# Shaping a nanobody to a DUF6894 domain

A surface that mixes oily and charged side chains poses a chemical problem: a binder must cover the hydrocarbon without stranding charges away from water. The site on this DUF6894 domain-containing protein from Aureimonas sp. Leaf454 is such a surface, with valines and leucines among arginines and aspartates.

Target sequence: MPRYFFHVVSTTGTVHDPEGSELADLDAALDEAIENARDAMSRSISRGHDVSRRDAIRICDEGGLVLRVVPYTDAILSDGD

Starting nanobody, 119 residues: QVKLEESGGGLVQAGRSLRLSCAASEHTSSLNGMGWFRQAPGKERESVAVIFSFEGLTSYADSVKGRFTISRDNAKKTLYLQMNSLKPEDTAVYYCAAVSSSNIREYSWGQGTQVTVSS

This is the structural model for those sequences.
């Protein structure tokens, strides 16, 4: 299975995913990124903070190619399932 | 769905350059991202270069880094791929693709344009 990396980009920098995840395809990687963004925003709200509207998740392959970018705001607006 | 139409392909000698264009039915800045993909005979379609609206981020496959440049002109609703120092390995059908900001699971594809690089 391909390995995908989920790096969190914010105004203060990038938190790199050092291990990655083996997933069936890019659609599965997109699902995980959306869930991660939603979880992060949910945790911010639970701690009494507003959601971060400038953060995004970069989905990269093993060679470092950025396959998709999921801005946190798109995770809210893109819940088509 | 955004409609996409590629142009600029053709037959070219190795070491030369081509510029591909992709006309879009929407402003390119209103999309999550756009990209160029290619498919050589007997191979799977692969990503070549991508550009995202988020901070204008660009990314390239290793095989084209330093030779290809992706760019966009939002006023003309056009995505470009400048391909320099072409190699026979670059021979493929090149496709323009876009992802909607309103549904990031939704992909749109162009019809493809053939690029053939002779040695």
């Amino acid at each position: 299975m391909p390995r995908y990396f989920f790096h969190v980009v914010s105004t203060t920098g990038t938190v790199h995913d050092p291990e990655g995840s083996e997933l069936a395809d890019l659609d599965a990687a997109l699902d995980e990124a959306i869930e991660n963004a939603r979880d992060a925003m949910s945790r911010s709200i639970s701690r009494g903070h507003d959601v971060s509207r400038r953060d995004a998740i970069r989905i990269c392959d093993e060679g470092g190619l950025v396959l998709r970018v999921v801005p946190y705001t798109d995770a809210i607006l893109s819940d088509g399932d | 769905q955004v409609k996409l139409e590629e142009s600029g392909g053709g037959l070219v000698q190795a070491g030369r350059s081509l510029r591909l264009s992709c006309a879009a039915s929407e402003h390119t800045s209103s999309l999550n991202g756009m990209g160029w993909f290619r498919q050589a005979p007997g191979k799977e379609r692969e990503s070549v270069a991508v550009i995202f609206s988020f901070e204008g981020l660009t990314s390239y496959a290793d095989s084209v880094k330093g030779r290809f440049t992706i760019s966009r002109d939002n006023a003309k609703k056009t995505l470009y791929l400048q391909m320099n120092s072409l190699k026979p390995e670059d021979t493929a059908v090149y496709y323009c693709a876009a992802v909607s900001s309103s549904n990031i699971r939704e992909y749109s594809w162009g019809q493809g344009t053939q690029v053939t690089v002779s040695s």

Numbering runs sequentially along each chain rather than by an antibody scheme. Nothing here was made or assayed; all structures and binding effects are computed.

At the start, the binder's CDR2 loop lies against target strands, while CDR1 and CDR3 reach helical residues. A script chooses the swaps, and each candidate is built from, and compared with, the best design so far.

## CDR2 and the neighbouring CDR3

The variant F52->P/L57->G shows a large loss of predicted affinity. In CDR2, F52 originally covers target residues V66 through V69, and L57 rests against target R58 and V66. The candidate has no reliable bound structure, plausibly because both swaps remove nonpolar surface and alter backbone flexibility.

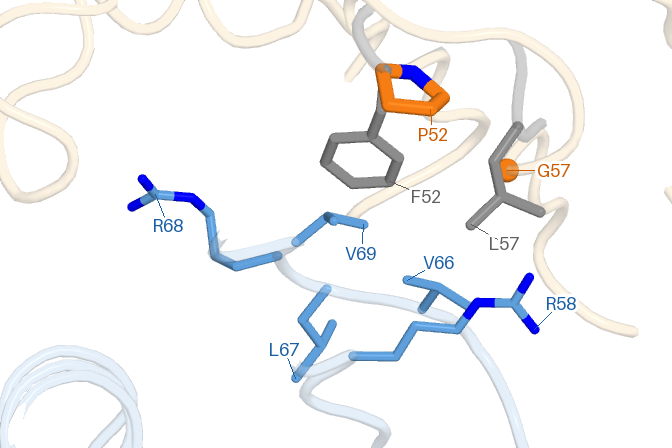
F52->P/L57->G, laid onto the earlier pose near target R58 and V66 through V69, with old side chains gray, new ones orange and target residues blue. Throughout, dashed lines are the polar contacts of just the one model drawn; only those that persist from model to model count as bonds in the text.

With L57->P/S101->N, the binder's predicted hold on the target loosens sharply. Proline replaces the leucine beside target R58 and V66, and asparagine replaces a CDR3 serine that grazes target D74. No dependable pose emerges. Proline may distort CDR2, but the two effects cannot be separated.

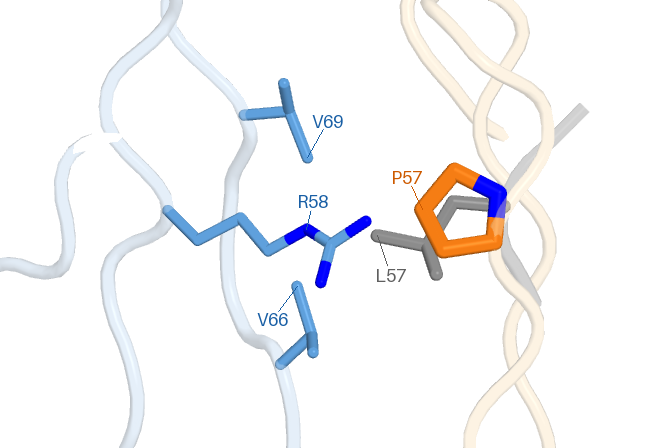
L57->P beside target R58, V66 and V69.

Predicted affinity for the V50->L/S101->R variant goes up. In CDR2, V50 only brushes target V66, whereas the longer leucine packs against target L67. R101 lies along target D74 and forms a salt bridge that serine could not. Either added contact could explain the gain, and both swaps are carried forward.

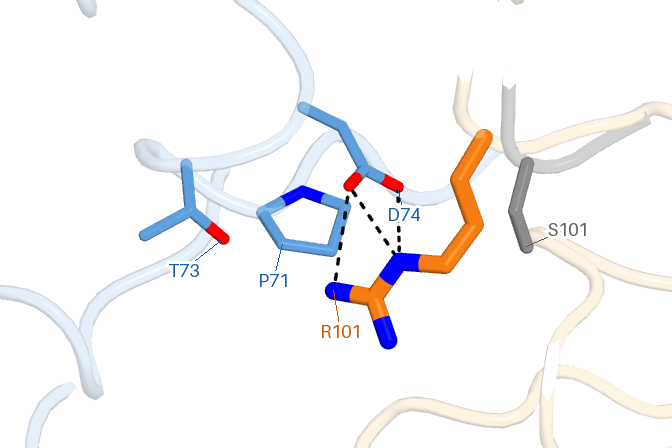
S101->R near target P71, T73 and D74.

Following F54->W/S59->G/R105->Y, the modelled complex is much less stable. In CDR2, tryptophan keeps the phenylalanine's contacts with target V9, A56, V69 and P71. Glycine, however, gives up the serine's packing and hydrogen bond to the backbone of target V66. In CDR3, Y105 lies along a target helix but trades a salt bridge with its D31 for a hydrogen bond. Binder V99, R101 and I104 also lose packing, which a new bond from Y107 to target R68 apparently cannot offset.

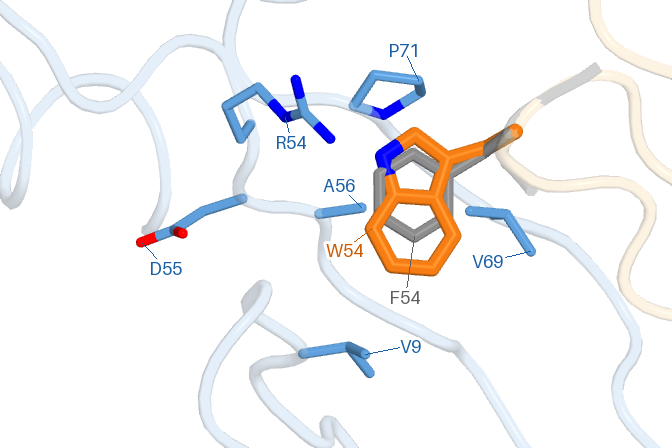
F54->W among target V9, R54, D55, A56, V69 and P71.

## Around the target's aspartates and arginines

The variant N32->L/R101->N/R105->A suffers a steep fall in predicted affinity. N32, in CDR1, hydrogen-bonds to target D74 and the backbone of target V69, which a leucine side chain cannot do. The other swaps remove salt bridges to target D74 and D31. Losing so many polar links probably explains why no convincing complex is found.

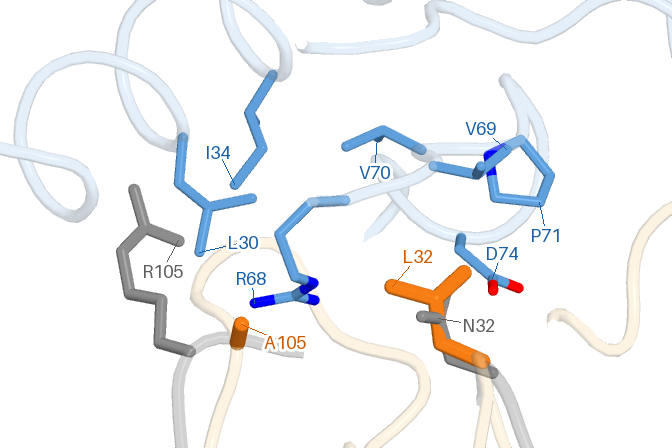
R105->A and N32->L, laid onto the earlier pose near target L30, I34, R68 through P71 and D74.

With L57->S/R101->Y, the computed grip weakens greatly. Serine is too short to reproduce the leucine's packing on target R58 and V66. Tyrosine rests on target P71 and D74 but has no charge for a salt bridge. Binder N32 also loses its bond to D74, and L50 and I104 lose packing, although R105 and Y107 find new polar partners.

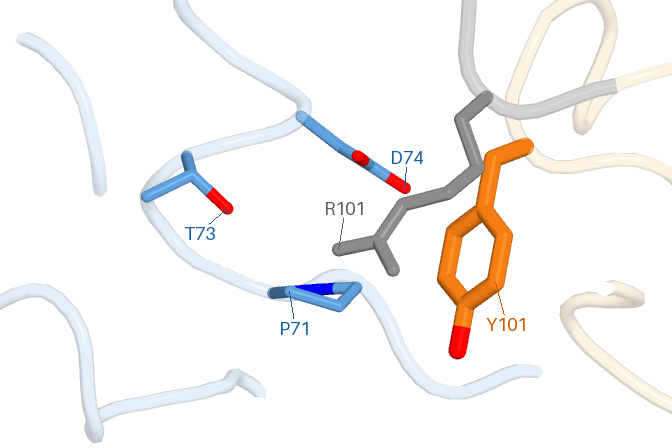
R101->Y beside target P71, T73 and D74.

Predicted affinity rises for L57->E/S102->R. Glutamate exchanges the leucine's packing for a salt bridge with target R58. In CDR3, S102 has no steady contact and its arginine replacement merely skims target L77, while binder N32 gains a hydrogen bond to target R68. The new charge pair is the likelier cause, though it is not tested alone. Both swaps are kept.

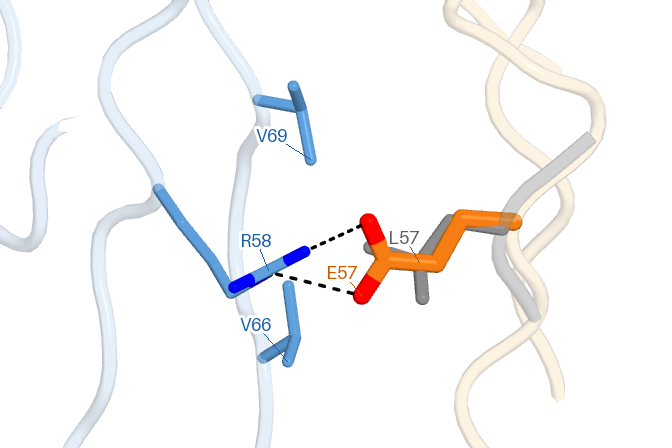
L57->E near target R58, V66 and V69.

## Loop positions in CDR2 and CDR3

Following E55->L/G56->D, the complex is predicted to be about equally stable. Neither CDR2 position has a steady partner beforehand; afterwards, L55 just reaches target V9 and D56 remains free. Binder F54 and I104 gain some packing, while N32 loses its bond to target R68. The swaps are not retained.

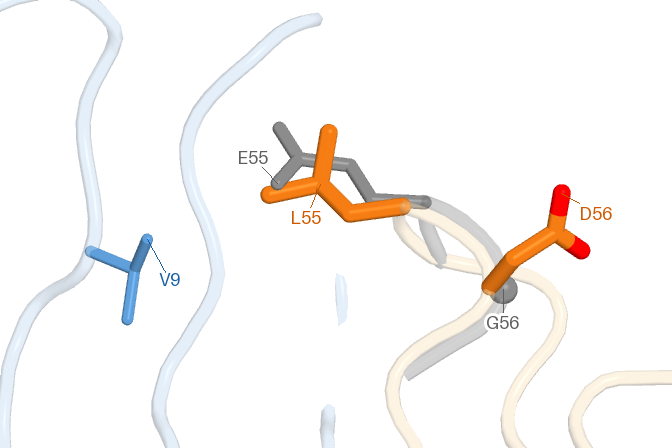
E55->L/G56->D near target V9.

The variant E55->L/E106->K is roughly level in predicted affinity. Neither position 55 nor CDR3 position 106 touches the target consistently, before or after, which may explain why even a charge reversal matters little. Extra packing of binder F54 on target R54 and D55 brings no clear benefit, and the best design so far stands.

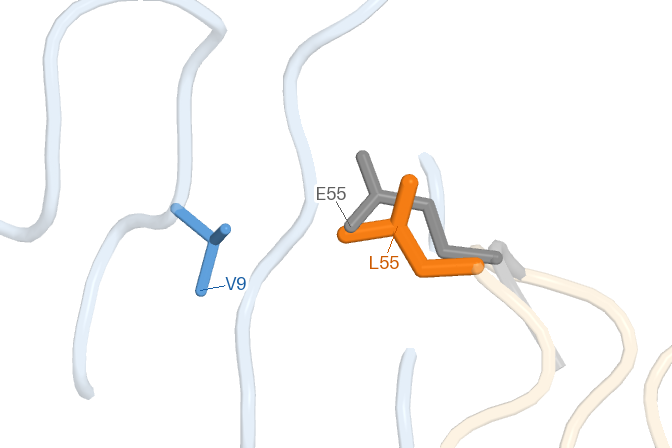
E55->L near target V9.

With F52->L/R105->Y, the modelled hold slackens drastically. Leucine lacks the broad ring that covers target V66 through V69, and tyrosine lacks the charge that pairs with target D31. No trustworthy pose remains, and either loss could be responsible.

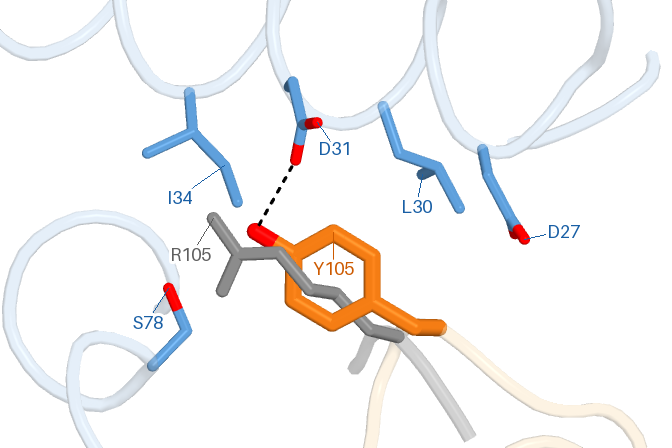
R105->Y near target D27, L30, D31, I34 and S78.

Predicted affinity for the G56->D/S100->T variant stays about the same. Position 56 in CDR2 and position 100 in CDR3 make no lasting target contact in either form. Binder R101 loses a hydrogen bond to target T73 at little apparent cost. This candidate is set aside.

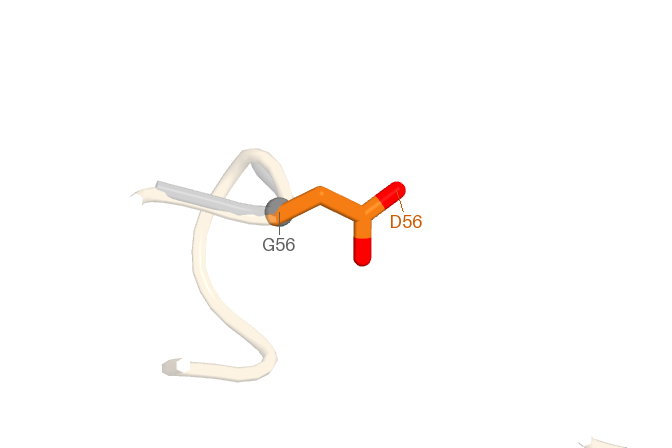
G56->D, with no target residue close enough to draw.

## Along the target strand from L67 to P71

Following N32->L/R101->S, the computed complex is far less stable. N32 bonds to target R68, V69 and D74, while R101 engages target T73 and D74. The swaps remove both polar links to D74, and no credible pose is found. Because the starting design binds in the model with serine at 101, suspicion falls especially on the leucine.

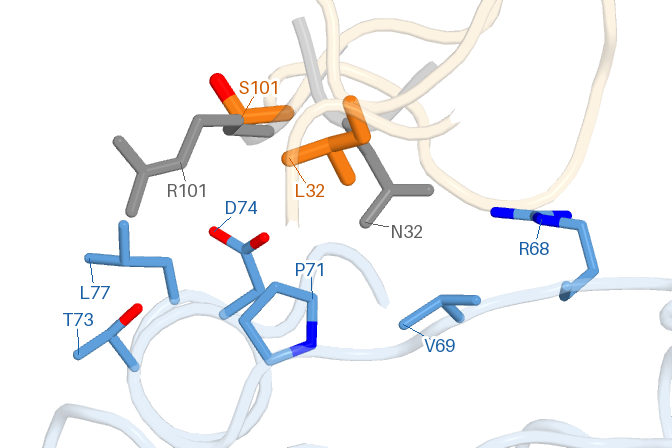
N32->L/R101->S near target R68, V69, P71, T73, D74 and L77.

The variant L50->V/F54->W/S59->I gives a large predicted loss. Valine shortens the side chain that reaches target L67, tryptophan enlarges the ring against target V9 and P71, and isoleucine removes the hydroxyl facing target V66. The candidate cannot be placed reliably. Both candidates that change 54 and 59 together fare badly, so blame between those positions remains unresolved.

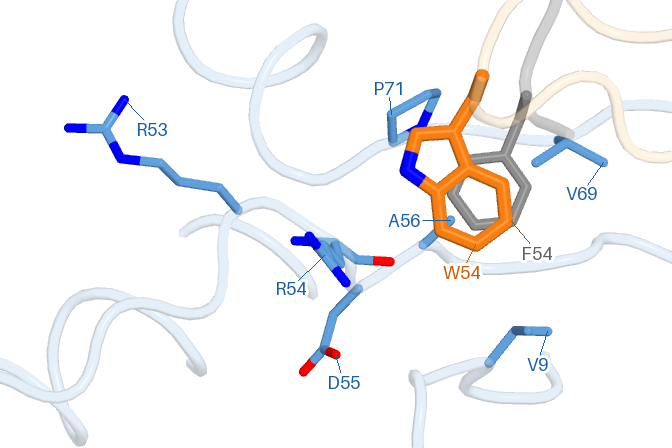
F54->W near target V9, R53 through A56, V69 and P71.

With F52->I/E57->F, the expected hold on the target loosens severely. A branched side chain replaces the flat ring over target V66 through V69, and the carboxylate paired with target R58 disappears. The bound arrangement becomes uncertain. Proline, leucine and isoleucine at 52 each accompany a large loss, suggesting that the ring matters, although none is tried alone.

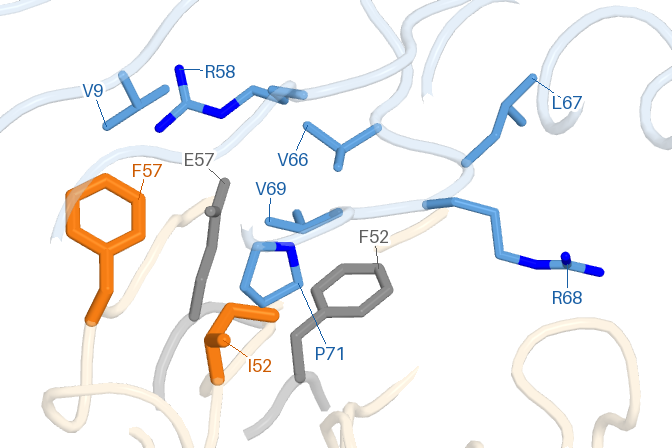
F52->I/E57->F near target V9, R58, V66 through V69 and P71.

Predicted affinity goes up for G33->M/G56->D/S100->T. G33, in CDR1, has no steady contact, but methionine packs against target R68, and binder I104 gains contact with target V70. D56 and T100 remain unengaged and made little difference as a pair, so methionine is the probable source. Its flexible, nonpolar chain suits the hydrocarbon stem of an arginine. All three swaps are carried forward.

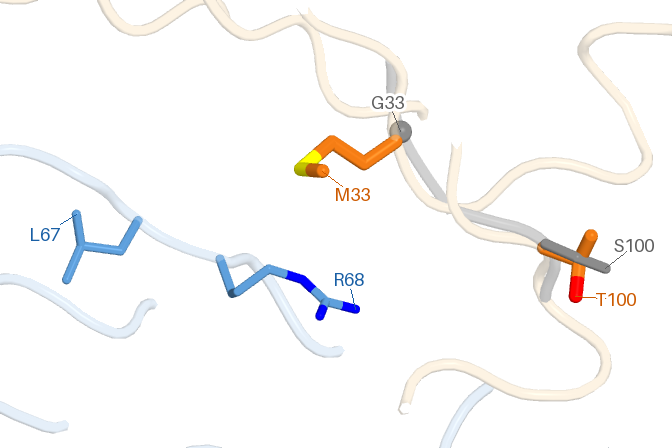
G33->M and S100->T near target L67 and R68.

Following S59->R/V99->Q/I104->V, the modelled complex is much less stable. Arginine puts bulk where serine bonds to target V66. In CDR3, polar glutamine replaces a valine resting on target R68, and valine shortens the isoleucine that contacts target I34, V70 and D74. Without a reliable pose, the damage cannot be assigned to one swap.

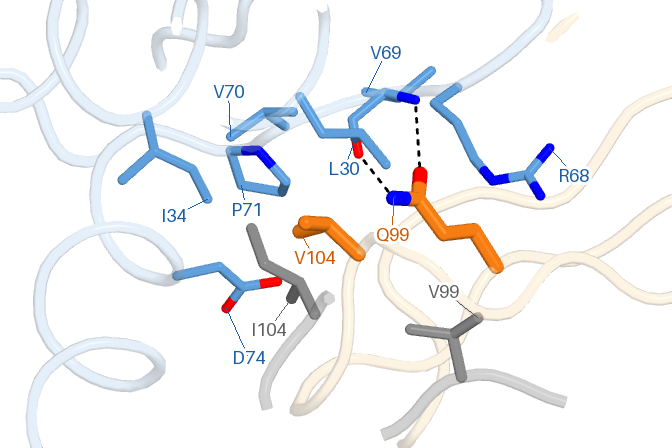
I104->V and V99->Q near target L30, I34, R68 through P71 and D74.

## What this target wants

The best design overall carries G33->M/V50->L/G56->D/L57->E/S100->T/S101->R/S102->R. Its predicted binding is far better than that of the start, and its interface is modelled with confidence.

Final sequence: QVKLEESGGGLVQAGRSLRLSCAASEHTSSLNMMGWFRQAPGKERESVALIFSFEDETSYADSVKGRFTISRDNAKKTLYLQMNSLKPEDTAVYYCAAVTRRNIREYSWGQGTQVTVSS

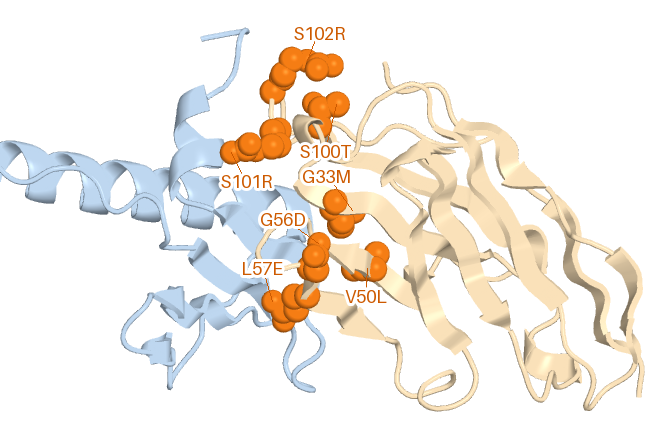
The whole final complex, with the target pale blue, the binder pale orange and the side chains that differ from the start as orange spheres.

The predictions favor nonpolar cover along the target's strands. Binder F52 spans target V66 through V69, F54 meets target V9, A56, V69 and P71, and L50 reaches target L67. Binder M33 and V99 pack against target R68, while I104 fits against target I34 and V70.

Around this core, they favor complementary charges: binder E57 for target R58, R101 for target D74, and R105 for target D31, although R105 also sits near the like charge of target R38. The small polar side chains of binder N32 and S59 supply hydrogen bonds to the target backbone.

Binder positions 55, 56, 100 and 106 appear tolerant of the swaps tried. On evidence from combined swaps, the predictions argue against losing the ring at 52, placing leucine at 32, changing 54 and 59 together, or removing the charges that form the salt bridges.